# Minibinder designs against a transglycosylase SLT domain-containing protein

Target, from Pseudomonadota: MLSRRFFTLACVFSLSISSAANAIDLRGTEFEKAGYKYDIDPVLLYSVALAESARSSDEFVGKIAPWPWTLRTNTAFYENSKEDAQRKLMSIIKKRGDKTSVDVGLMQVNLKWHSHRVEDVSSLLNIETNLEVGAQILSETIRSAPDDYALGVGRYHHWKDQERARKYGSRVLSIYRKIMDFEERNEE

Starting minibinder, 67 residues: MIYYEINAKPKSLEEAEEIIEETFDEYLSLFFDKEDSDSTQTYKIEDDILYYTLKDDIGEVIIKIKL

Here is the predicted structure of the unmutated complex.
Amino acid sequence: MLSRRFFTLACVFSLSISSAANAIDLRGTEFEKAGYKYDIDPVLLYSVALAESARSSDEFVGKIAPWPWTLRTNTAFYENSKEDAQRKLMSIIKKRGDKTSVDVGLMQVNLKWHSHRVEDVSSLLNIETNLEVGAQILSETIRSAPDDYALGVGRYHHWKDQERARKYGSRVLSIYRKIMDFEERNEE
Amino acid sequence: MIYYEINAKPKSLEEAEEIIEETFDEYLSLFFDKEDSDSTQTYKIEDDILYYTLKDDIGEVIIKIKL
Repeated sequence: MLSRRFFTLACVFSLSISSAANAIDLRGTEFEKAGYKYDIDPVLLYSVALAESARSSDEFVGKIAPWPWTLRTNTAFYENSKEDAQRKLMSIIKKRGDKTSVDVGLMQVNLKWHSHRVEDVSSLLNIETNLEVGAQILSETIRSAPDDYALGVGRYHHWKDQERARKYGSRVLSIYRKIMDFEERNEE
Repeated sequence: MIYYEINAKPKSLEEAEEIIEETFDEYLSLFFDKEDSDSTQTYKIEDDILYYTLKDDIGEVIIKIKL
């Protein structure tokens, strides 16, 4: 208990094991690849993934990160492995149908609205595929509101309800700014 | 949606709630403001696990600790 708390203070503004040098480093990651493919700042993409699927780490005290094995219906399922997540997804589809509303993976891609973006919906549990589809969606929602960035970002989660979209987008942008502020302090 | 598991052994329900509050303040306050008037906070015990949920109209945080 106490060891996690003490370590956590050092990690609250850092999403990595690296102490004061860098809070987050997305270079060479699938976030960087997917972000650049769709002209999305990789840190923004990561901020959406945090808002959608963040989970605590057993390995590093105080560290939270987007969790690839996340599913959501009316409740959320944070599975311990890809295989467990695949079994859970198939169970959900068998019980509720393959056009049911279920959010999948790092970016919580919803099958009801986005299953057409992939040939096989189970591939949304692959990290590269999930981030690429998530970035594609996010790029489209941002372009839908070129004069209201919070609305555009928030439409990732709440397309029709503008009040909820702006609130969600503002939360994502708050996460984004806090990450960028930490990086600036540590890079200067 | 944030999911946080606390790996600790509290000696009482009151200690478990204190640990959850400290965890929120240290790690999760960057993402959610628990004083937001539009949010709902709940505690629930199921199978010797204390669950804390903070939910608003756009997101949810779940923190759990084994009693």

The site combined a target strand, running through Ala54, Arg55 and Ser56, with a helical face bearing Arg164, Lys167, Arg171, Ile175 and Lys178. The binder's first strand paired with the target strand, while its helix placed Phe31 against the target's Leu50, Ile64 and Ile175. The binder's Asp56, Asp57 and Ile58 met the basic residues of the helical face.

All structures and binding effects described here were computed, and none was measured. Each design was made from and compared with the best one so far, called the template.

## Y3F and L28M

Under Y3F and L28M, the predicted interface became neither stronger nor weaker. Like Tyr3, the binder's Phe3 formed backbone hydrogen bonds with the target's Ala54 and Ser56 and lay against Arg55 and Tyr78, suggesting that the hydroxyl contributed little. In the binder's helix, Leu28 had only grazed the target's Ile64, and Met28 made no lasting contact. The binder's Phe31 lost its packing on Leu50. The template was unchanged.

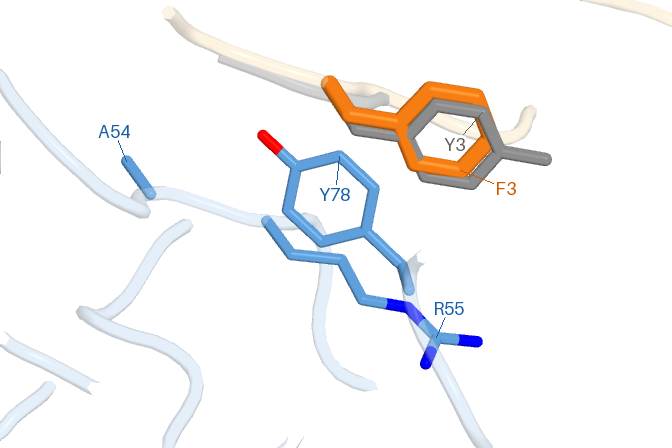
Y3F beside the target's Ala54, Arg55 and Tyr78, with the old side chain in gray, the new one in orange and target residues in blue. Each close-up shows one of several predicted models, with close polar atoms joined by dashes; the description keeps to bonds found in a majority of the models.

## D36E

The predicted verdict on D36E was an equivalent binder. Asp36, in a binder loop, had just brushed the target's Lys167, whereas the longer Glu36 formed salt bridges with Lys167 and Arg171. Such pairs can add little when exposed to water, which may explain why the replacement brought no advantage. It was not kept.

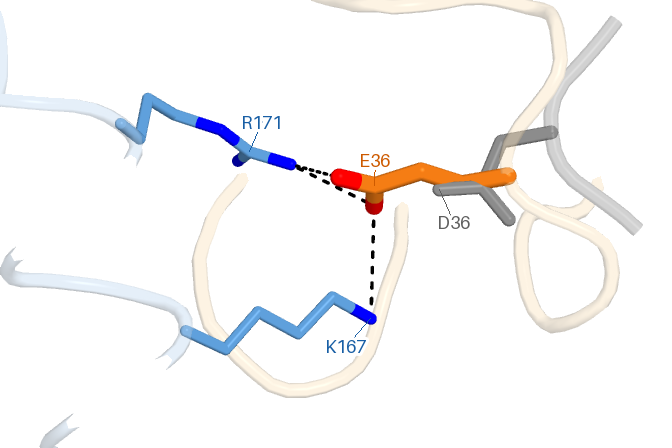
D36E with the target's Lys167 and Arg171.

## E18L

The predicted effect of E18L was that binding stayed about the same. Neither glutamate nor leucine at this position in the binder's helix held a contact with the target. The binder's Tyr4 gained a hydrogen bond to the backbone of the target's Gly62, but the template stayed as it was.

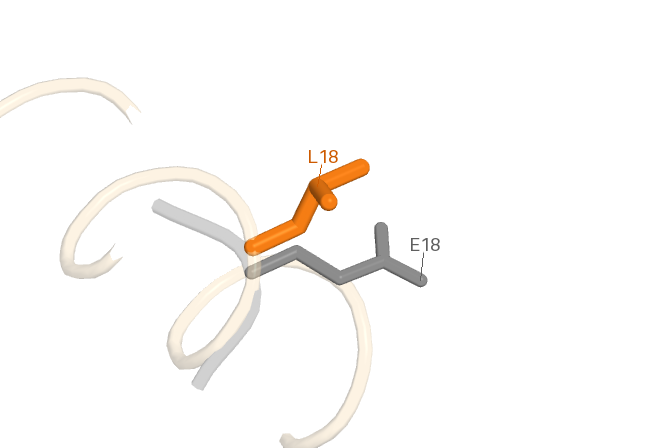
E18L, with no target residue near enough to be drawn.

## E26P and D36K

With E26P and D36K, the modelled interface became weaker. The binder's Glu26 had made no stable target contact and Asp36 had only skimmed the target's Lys167. The new design could not be placed with confidence. Proline may have disturbed the binder's helix, or Lys36 may have been repelled by the basic face of the target. Neither replacement was retained.

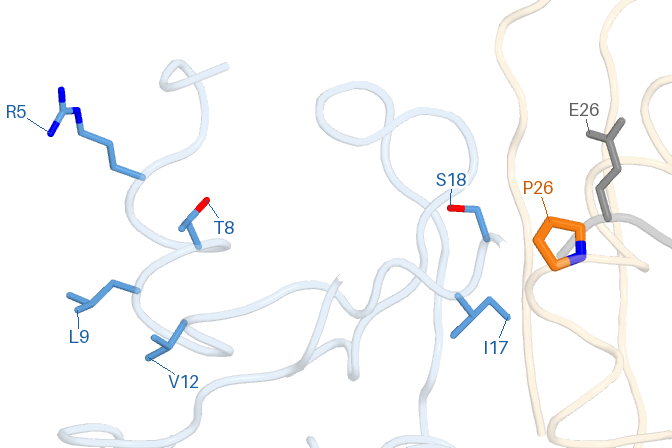
E26P with target residues including Arg5, Thr8, Leu9 and Val12.

## E5N and L30P

E5N with L30P was computed to be an improved binder. In the binder's first strand, Asn5 kept the backbone hydrogen bond that Glu5 had made to the target's Ser56. Pro30, near the end of the binder's helix, rested on the target's Lys178 as Leu30 had.

The binder shifted, however. Its Tyr4 now packed against the target's Gly62 and hydrogen-bonded to that residue's backbone, and its Tyr27 reached Val61. Proline may have reshaped the helix end to allow a closer fit, although the two replacements were not tested apart. This design became the template.

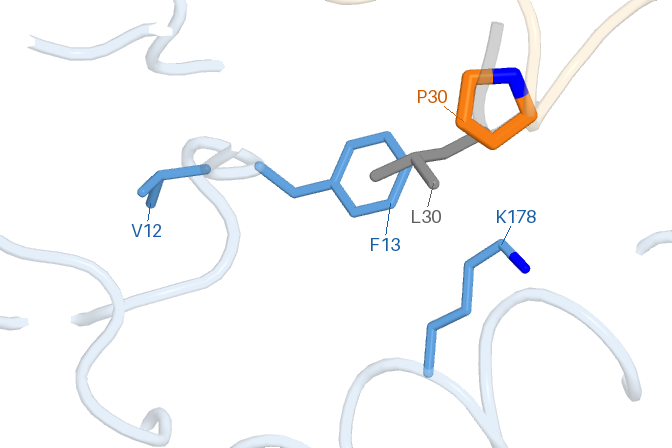
L30P with the target's Val12, Phe13 and Lys178.

## E26K

The expected effect of E26K was stronger binding. Neither residue at this position in the binder's helix touched the target consistently, so the contacts did not explain the gain. Reversing the charge might have altered interactions within the binder itself. Lys26 was carried forward.

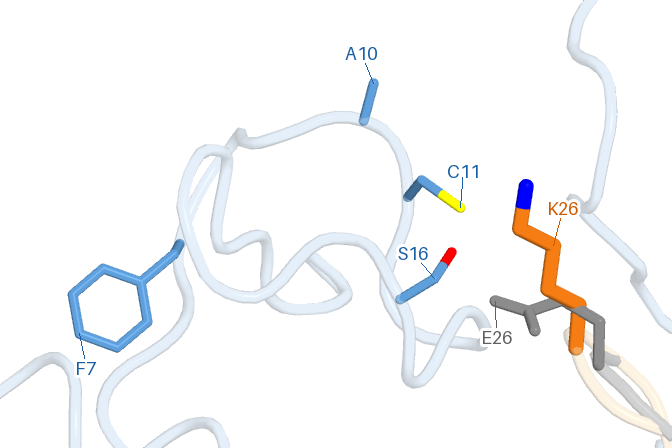
E26K with the target's Phe7, Ala10, Cys11 and Ser16.

## N5E and I58T

Under N5E and I58T, the predicted interface grew stronger. The first replacement restored the binder's original Glu5, with the same backbone hydrogen bond to the target's Ser56. In a binder loop, Ile58 had lain against the target's His158, Arg164, Lys167, Tyr168 and Arg171. Thr58 kept the packing on all but Arg171, which it instead hydrogen-bonded through both backbone and side chain.

A small residue with a hydroxyl plausibly suited these polar surroundings better than a purely hydrophobic one, though its effect was not isolated. The binder's Asp57 also gained a backbone hydrogen bond to His158, and its Ile2 reached the target's Ile64. Both replacements entered the template.

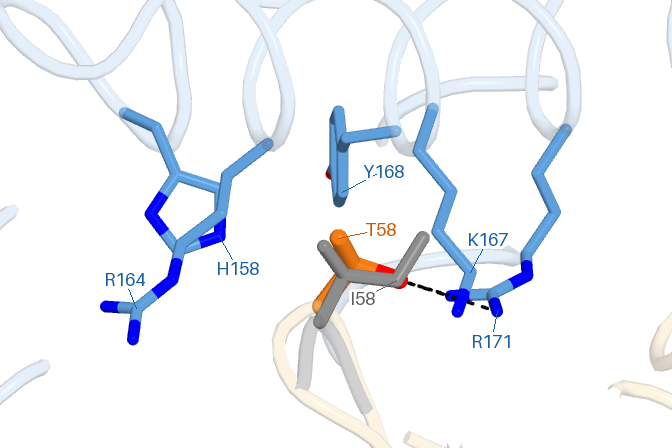
I58T among the target's His158, Arg164, Lys167, Tyr168 and Arg171.

## P30E and D56W

The computed verdict on P30E with D56W was a severely impaired binder. The binder's Pro30 had sat against the target's Lys178, and Asp56, in its third strand, had formed salt bridges with Lys167 and Arg171. No reliable binding arrangement emerged for the new design. Tryptophan removed a complementary charge and added bulk, while glutamate lacked proline's rigid ring, so either could have been responsible. Both were dropped.

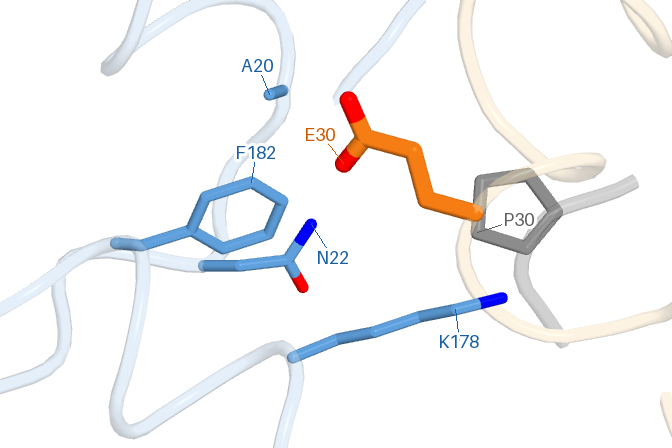
P30E with the target's Ala20, Asn22, Lys178 and Phe182.

## Y3Q and N7S

The predicted effect of Y3Q and N7S was much weaker binding. The binder's Gln3 preserved the backbone pairing with the target's Ala54 and Ser56 and still touched Tyr78. In a binder loop, Asn7 had grazed the target's Asp58, while Ser7 made no persistent contact. The binder's Met1 and Phe31 gained backbone hydrogen bonds to Tyr78 and Arg171 respectively, and its Ile2 lost contact with Ile64.

These small differences did not account for so large a drop. Flexible, polar glutamine may have been a poor substitute for an aromatic ring against Tyr78, but Ser7 could also have contributed. The template was retained.

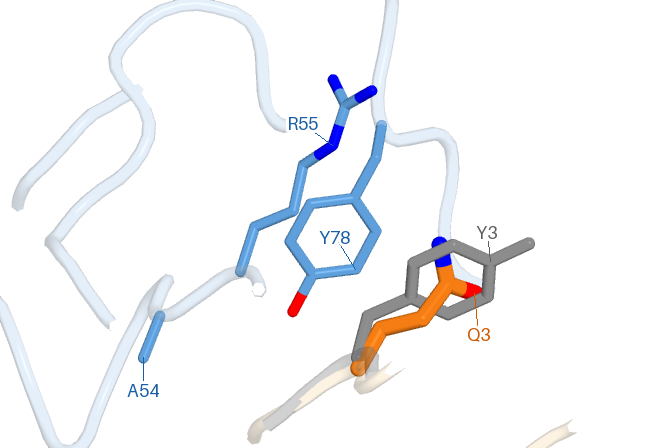
Y3Q with the target's Ala54, Arg55 and Tyr78.

## Y3W and I20A

With Y3W and I20A, the modelled interface became stronger. The binder's Trp3 kept the strand pairing with the target's Ala54 and Ser56 and the packing on Tyr78. Position 20, in the binder's helix, had no regular target contact as isoleucine or alanine.

The binder settled into a shifted position, where its Met1 gained backbone hydrogen bonds to the target's Glu52 and Tyr78, and its Phe31 to Arg171. Its Lys55 moved away from the like-charged Arg72 of the target, while packing of Met1 on Arg72 and of Phe32 on Arg171 was lost. The broader ring of Trp3 may have seated the strand better, or Ala20 may have let the helix adjust. The pair formed the new template.

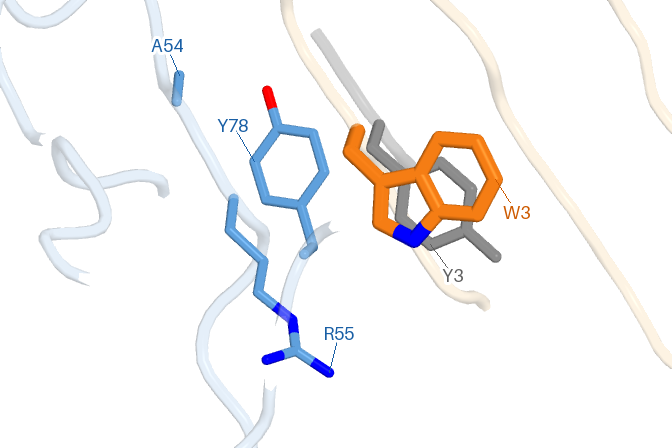
Y3W with the target's Ala54, Arg55 and Tyr78.

## K9N and F31W

K9N with F31W was predicted to be a greatly impaired binder. Lys9, in a binder loop, had not engaged the target. The binder's Phe31 had nestled among the target's Asn22, Leu50, Ile64, Ile175 and Phe182, with a backbone hydrogen bond to Arg171. The new design had no dependable placement. Crowding of this largely hydrophobic pocket seemed the likelier cause, although Asn9 was not ruled out. Neither replacement was kept.

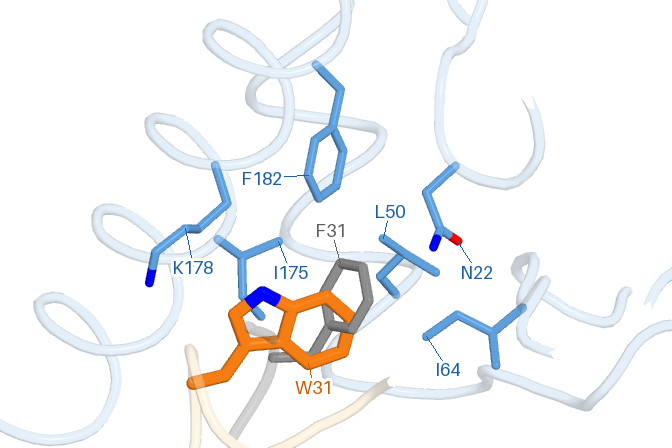
F31W laid onto the template's pose, with target residues including Asn22, Leu50, Ile64 and Ile175.

## N7D and F31W

The computed effect of N7D and F31W was far weaker binding. The binder's Asn7 had no lasting target contact in the template, whereas Phe31 occupied the pocket. Again the binder could not be positioned with confidence. Trp31 was shared with the previous design, which strengthened the suspicion that it fitted poorly. The template stood.

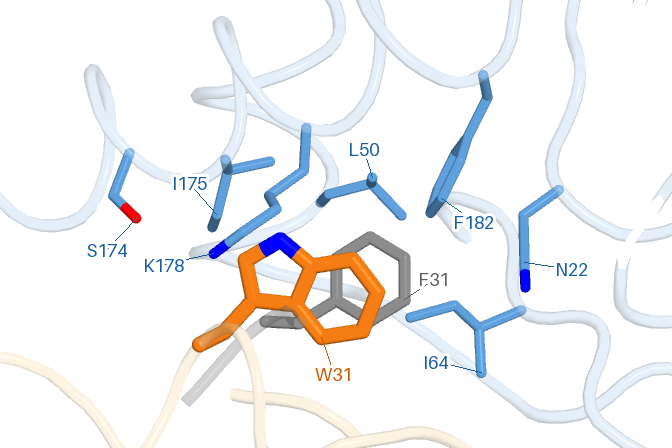
F31W overlaid on the template's pose, with target residues including Leu50, Ile64, Ser174 and Ile175.

## E18K and F31W

Under E18K and F31W, the predicted interface became much weaker, and the binder's position was uncertain. Its Glu18 had not engaged the target and had earlier tolerated leucine. That pointed more toward the larger ring at position 31 than toward the charge reversal. This pair was also set aside.

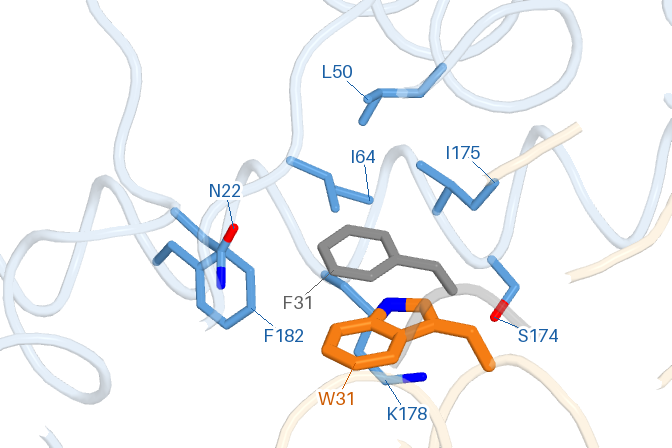
F31W superimposed on the template's pose, with target residues including Ile64, Ile175, Lys178 and Phe182.

## N7D and F24Y

N7D with F24Y was modelled as a heavily impaired binder. Neither the binder's loop position 7 nor its helix position 24 held a target contact before or after. Elsewhere, the binder's Glu5 lost a salt bridge with the target's Arg55, Phe31 lost packing on Leu50, and Thr58 lost packing on Arg171. Its Asp56 gained salt bridges with Lys167 and Arg171, and Phe32 came against Arg171.

The cause was probably indirect, perhaps a new hydroxyl or charge unsettling the binder's own structure. Neither replacement was adopted.

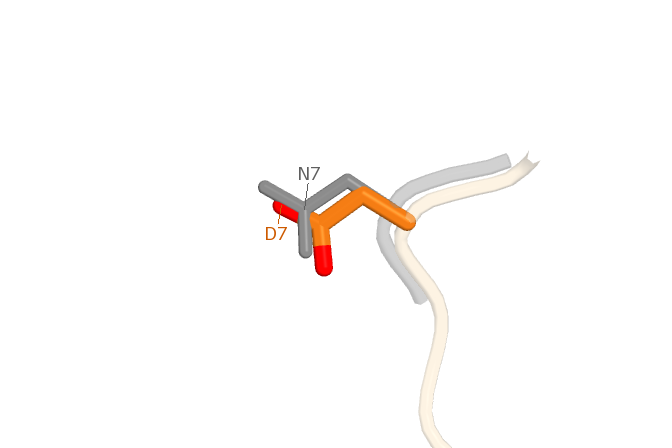
N7D, with no target residue within drawing range.

## Y4F and F31L

The expected effect of Y4F and F31L was a large loss of binding, with no trustworthy arrangement of the complex. The binder's Tyr4 had lain against the target's Ser56, Gly62 and Ile64 and hydrogen-bonded to the Gly62 backbone. Phenylalanine lacked the hydroxyl for that bond, and Leu31 may have underfilled the pocket that held Phe31. Their separate effects were unknown, and the template remained.

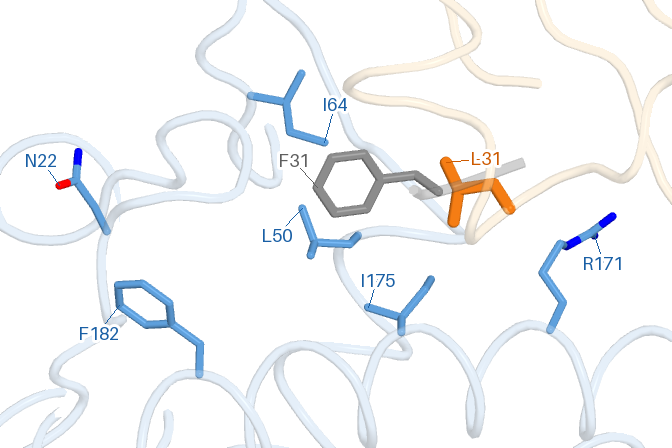
F31L with target residues including Leu50, Ile64, Ile175 and Phe182.

## Y4N and E18D

With Y4N and E18D, the computed interface weakened sharply. The binder's Asn4 made a backbone hydrogen bond to the target's Ser56 but lost tyrosine's packing and its bond to Gly62. Position 18 stayed out of contact.

The binder shifted, and its Met1 gave up backbone pairing with the target's Ala51, Glu52 and Ala54, packing on Ala54 and Ile64 instead. Its Ile2 took over the pairing with Ala54. This suggested that Tyr4 helped hold the strand in register, although Asp18 may also have weakened the binder's helix. Both replacements were discarded.

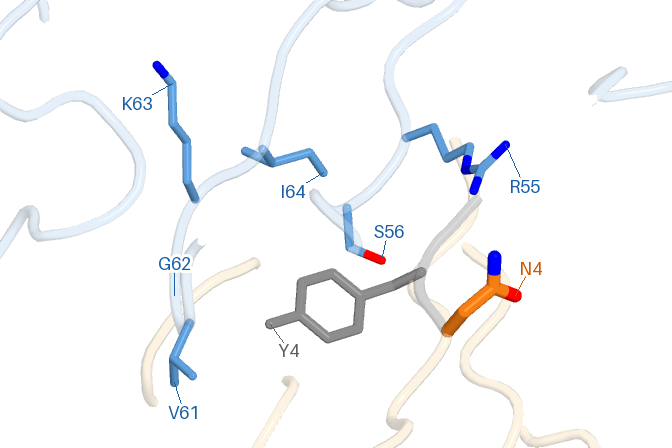
Y4N with target residues including Ser56, Val61, Gly62 and Ile64.

## F31W

The predicted verdict on F31W alone was a severely impaired binder. Where the binder's Phe31 had fitted among the target's Leu50, Ile64, Ile175 and Phe182, tryptophan left no credible placement. This replacement was therefore sufficient for a large predicted loss, probably because its double ring was too big for the pocket. Phe31 stayed in the template.

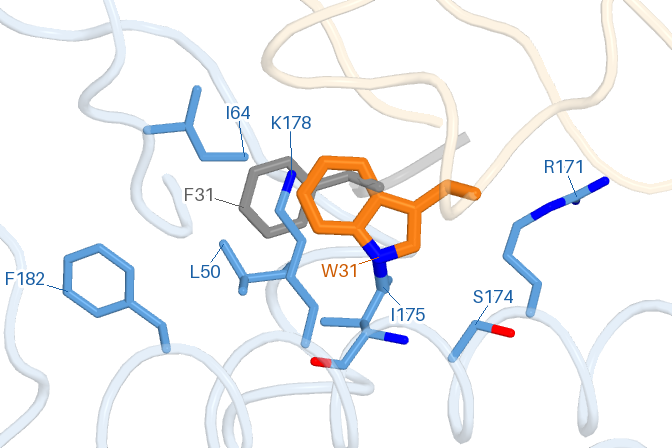
F31W laid onto the template's pose, with target residues including Leu50, Ile64, Arg171 and Ile175.

## The best design

The best design was the one produced by Y3W and I20A: MIWYEINAKPKSLEEAEEIAEETFDKYLSPFFDKEDSDSTQTYKIEDDILYYTLKDDTGEVIIKIKL

It differed from the start by Y3W, I20A, E26K, L30P and I58T. Its interface was modelled with confidence, and it was predicted to bind far better than the starting minibinder.

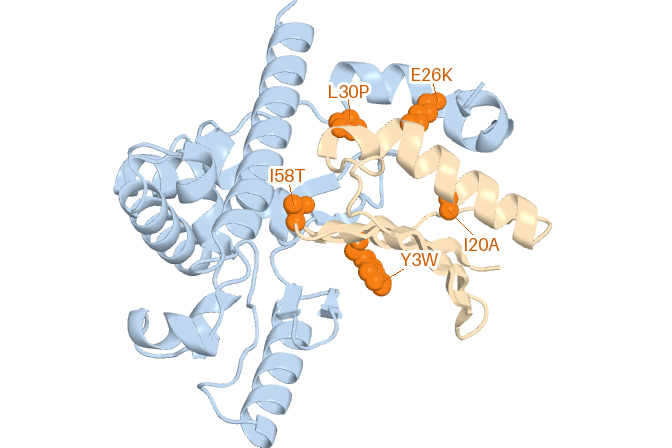
The final complex, with the target in pale blue, the binder in pale orange and side chains that differ from the start as orange spheres.

## What the predictions favored

The predictions favored a first binder strand paired through Met1, Trp3 and Glu5 with the target's Ala51 to Ser56 stretch. An aromatic residue at position 3 suited the target's Tyr78, with tryptophan in the best design. Tyrosine at position 4 offered both a ring for Ile64 and a hydroxyl for the Gly62 backbone.

On the binder's helix, they favored phenylalanine at 31 in the hydrophobic pocket, with Pro30 against the target's Lys178 and Phe182 and Tyr27 against Val61 and Gly62. The small, polar Thr58 suited the surroundings of Arg171. The binder's acidic Glu5, Asp38 and Glu60 paired with the target's Arg55, Lys167 and Arg72 respectively, though the added salt bridges of Glu36 brought no predicted gain. Lys26 helped without a lasting target contact.

The clearest thing to avoid was tryptophan at 31. Designs that shrank Phe31, replaced Tyr4, put glutamine at 3, put proline at 26 with lysine at 36, or replaced Pro30 and Asp56 also fared poorly, though each carried two replacements. So did N7D with F24Y, so the predictions favored caution even at binder positions that did not touch the target.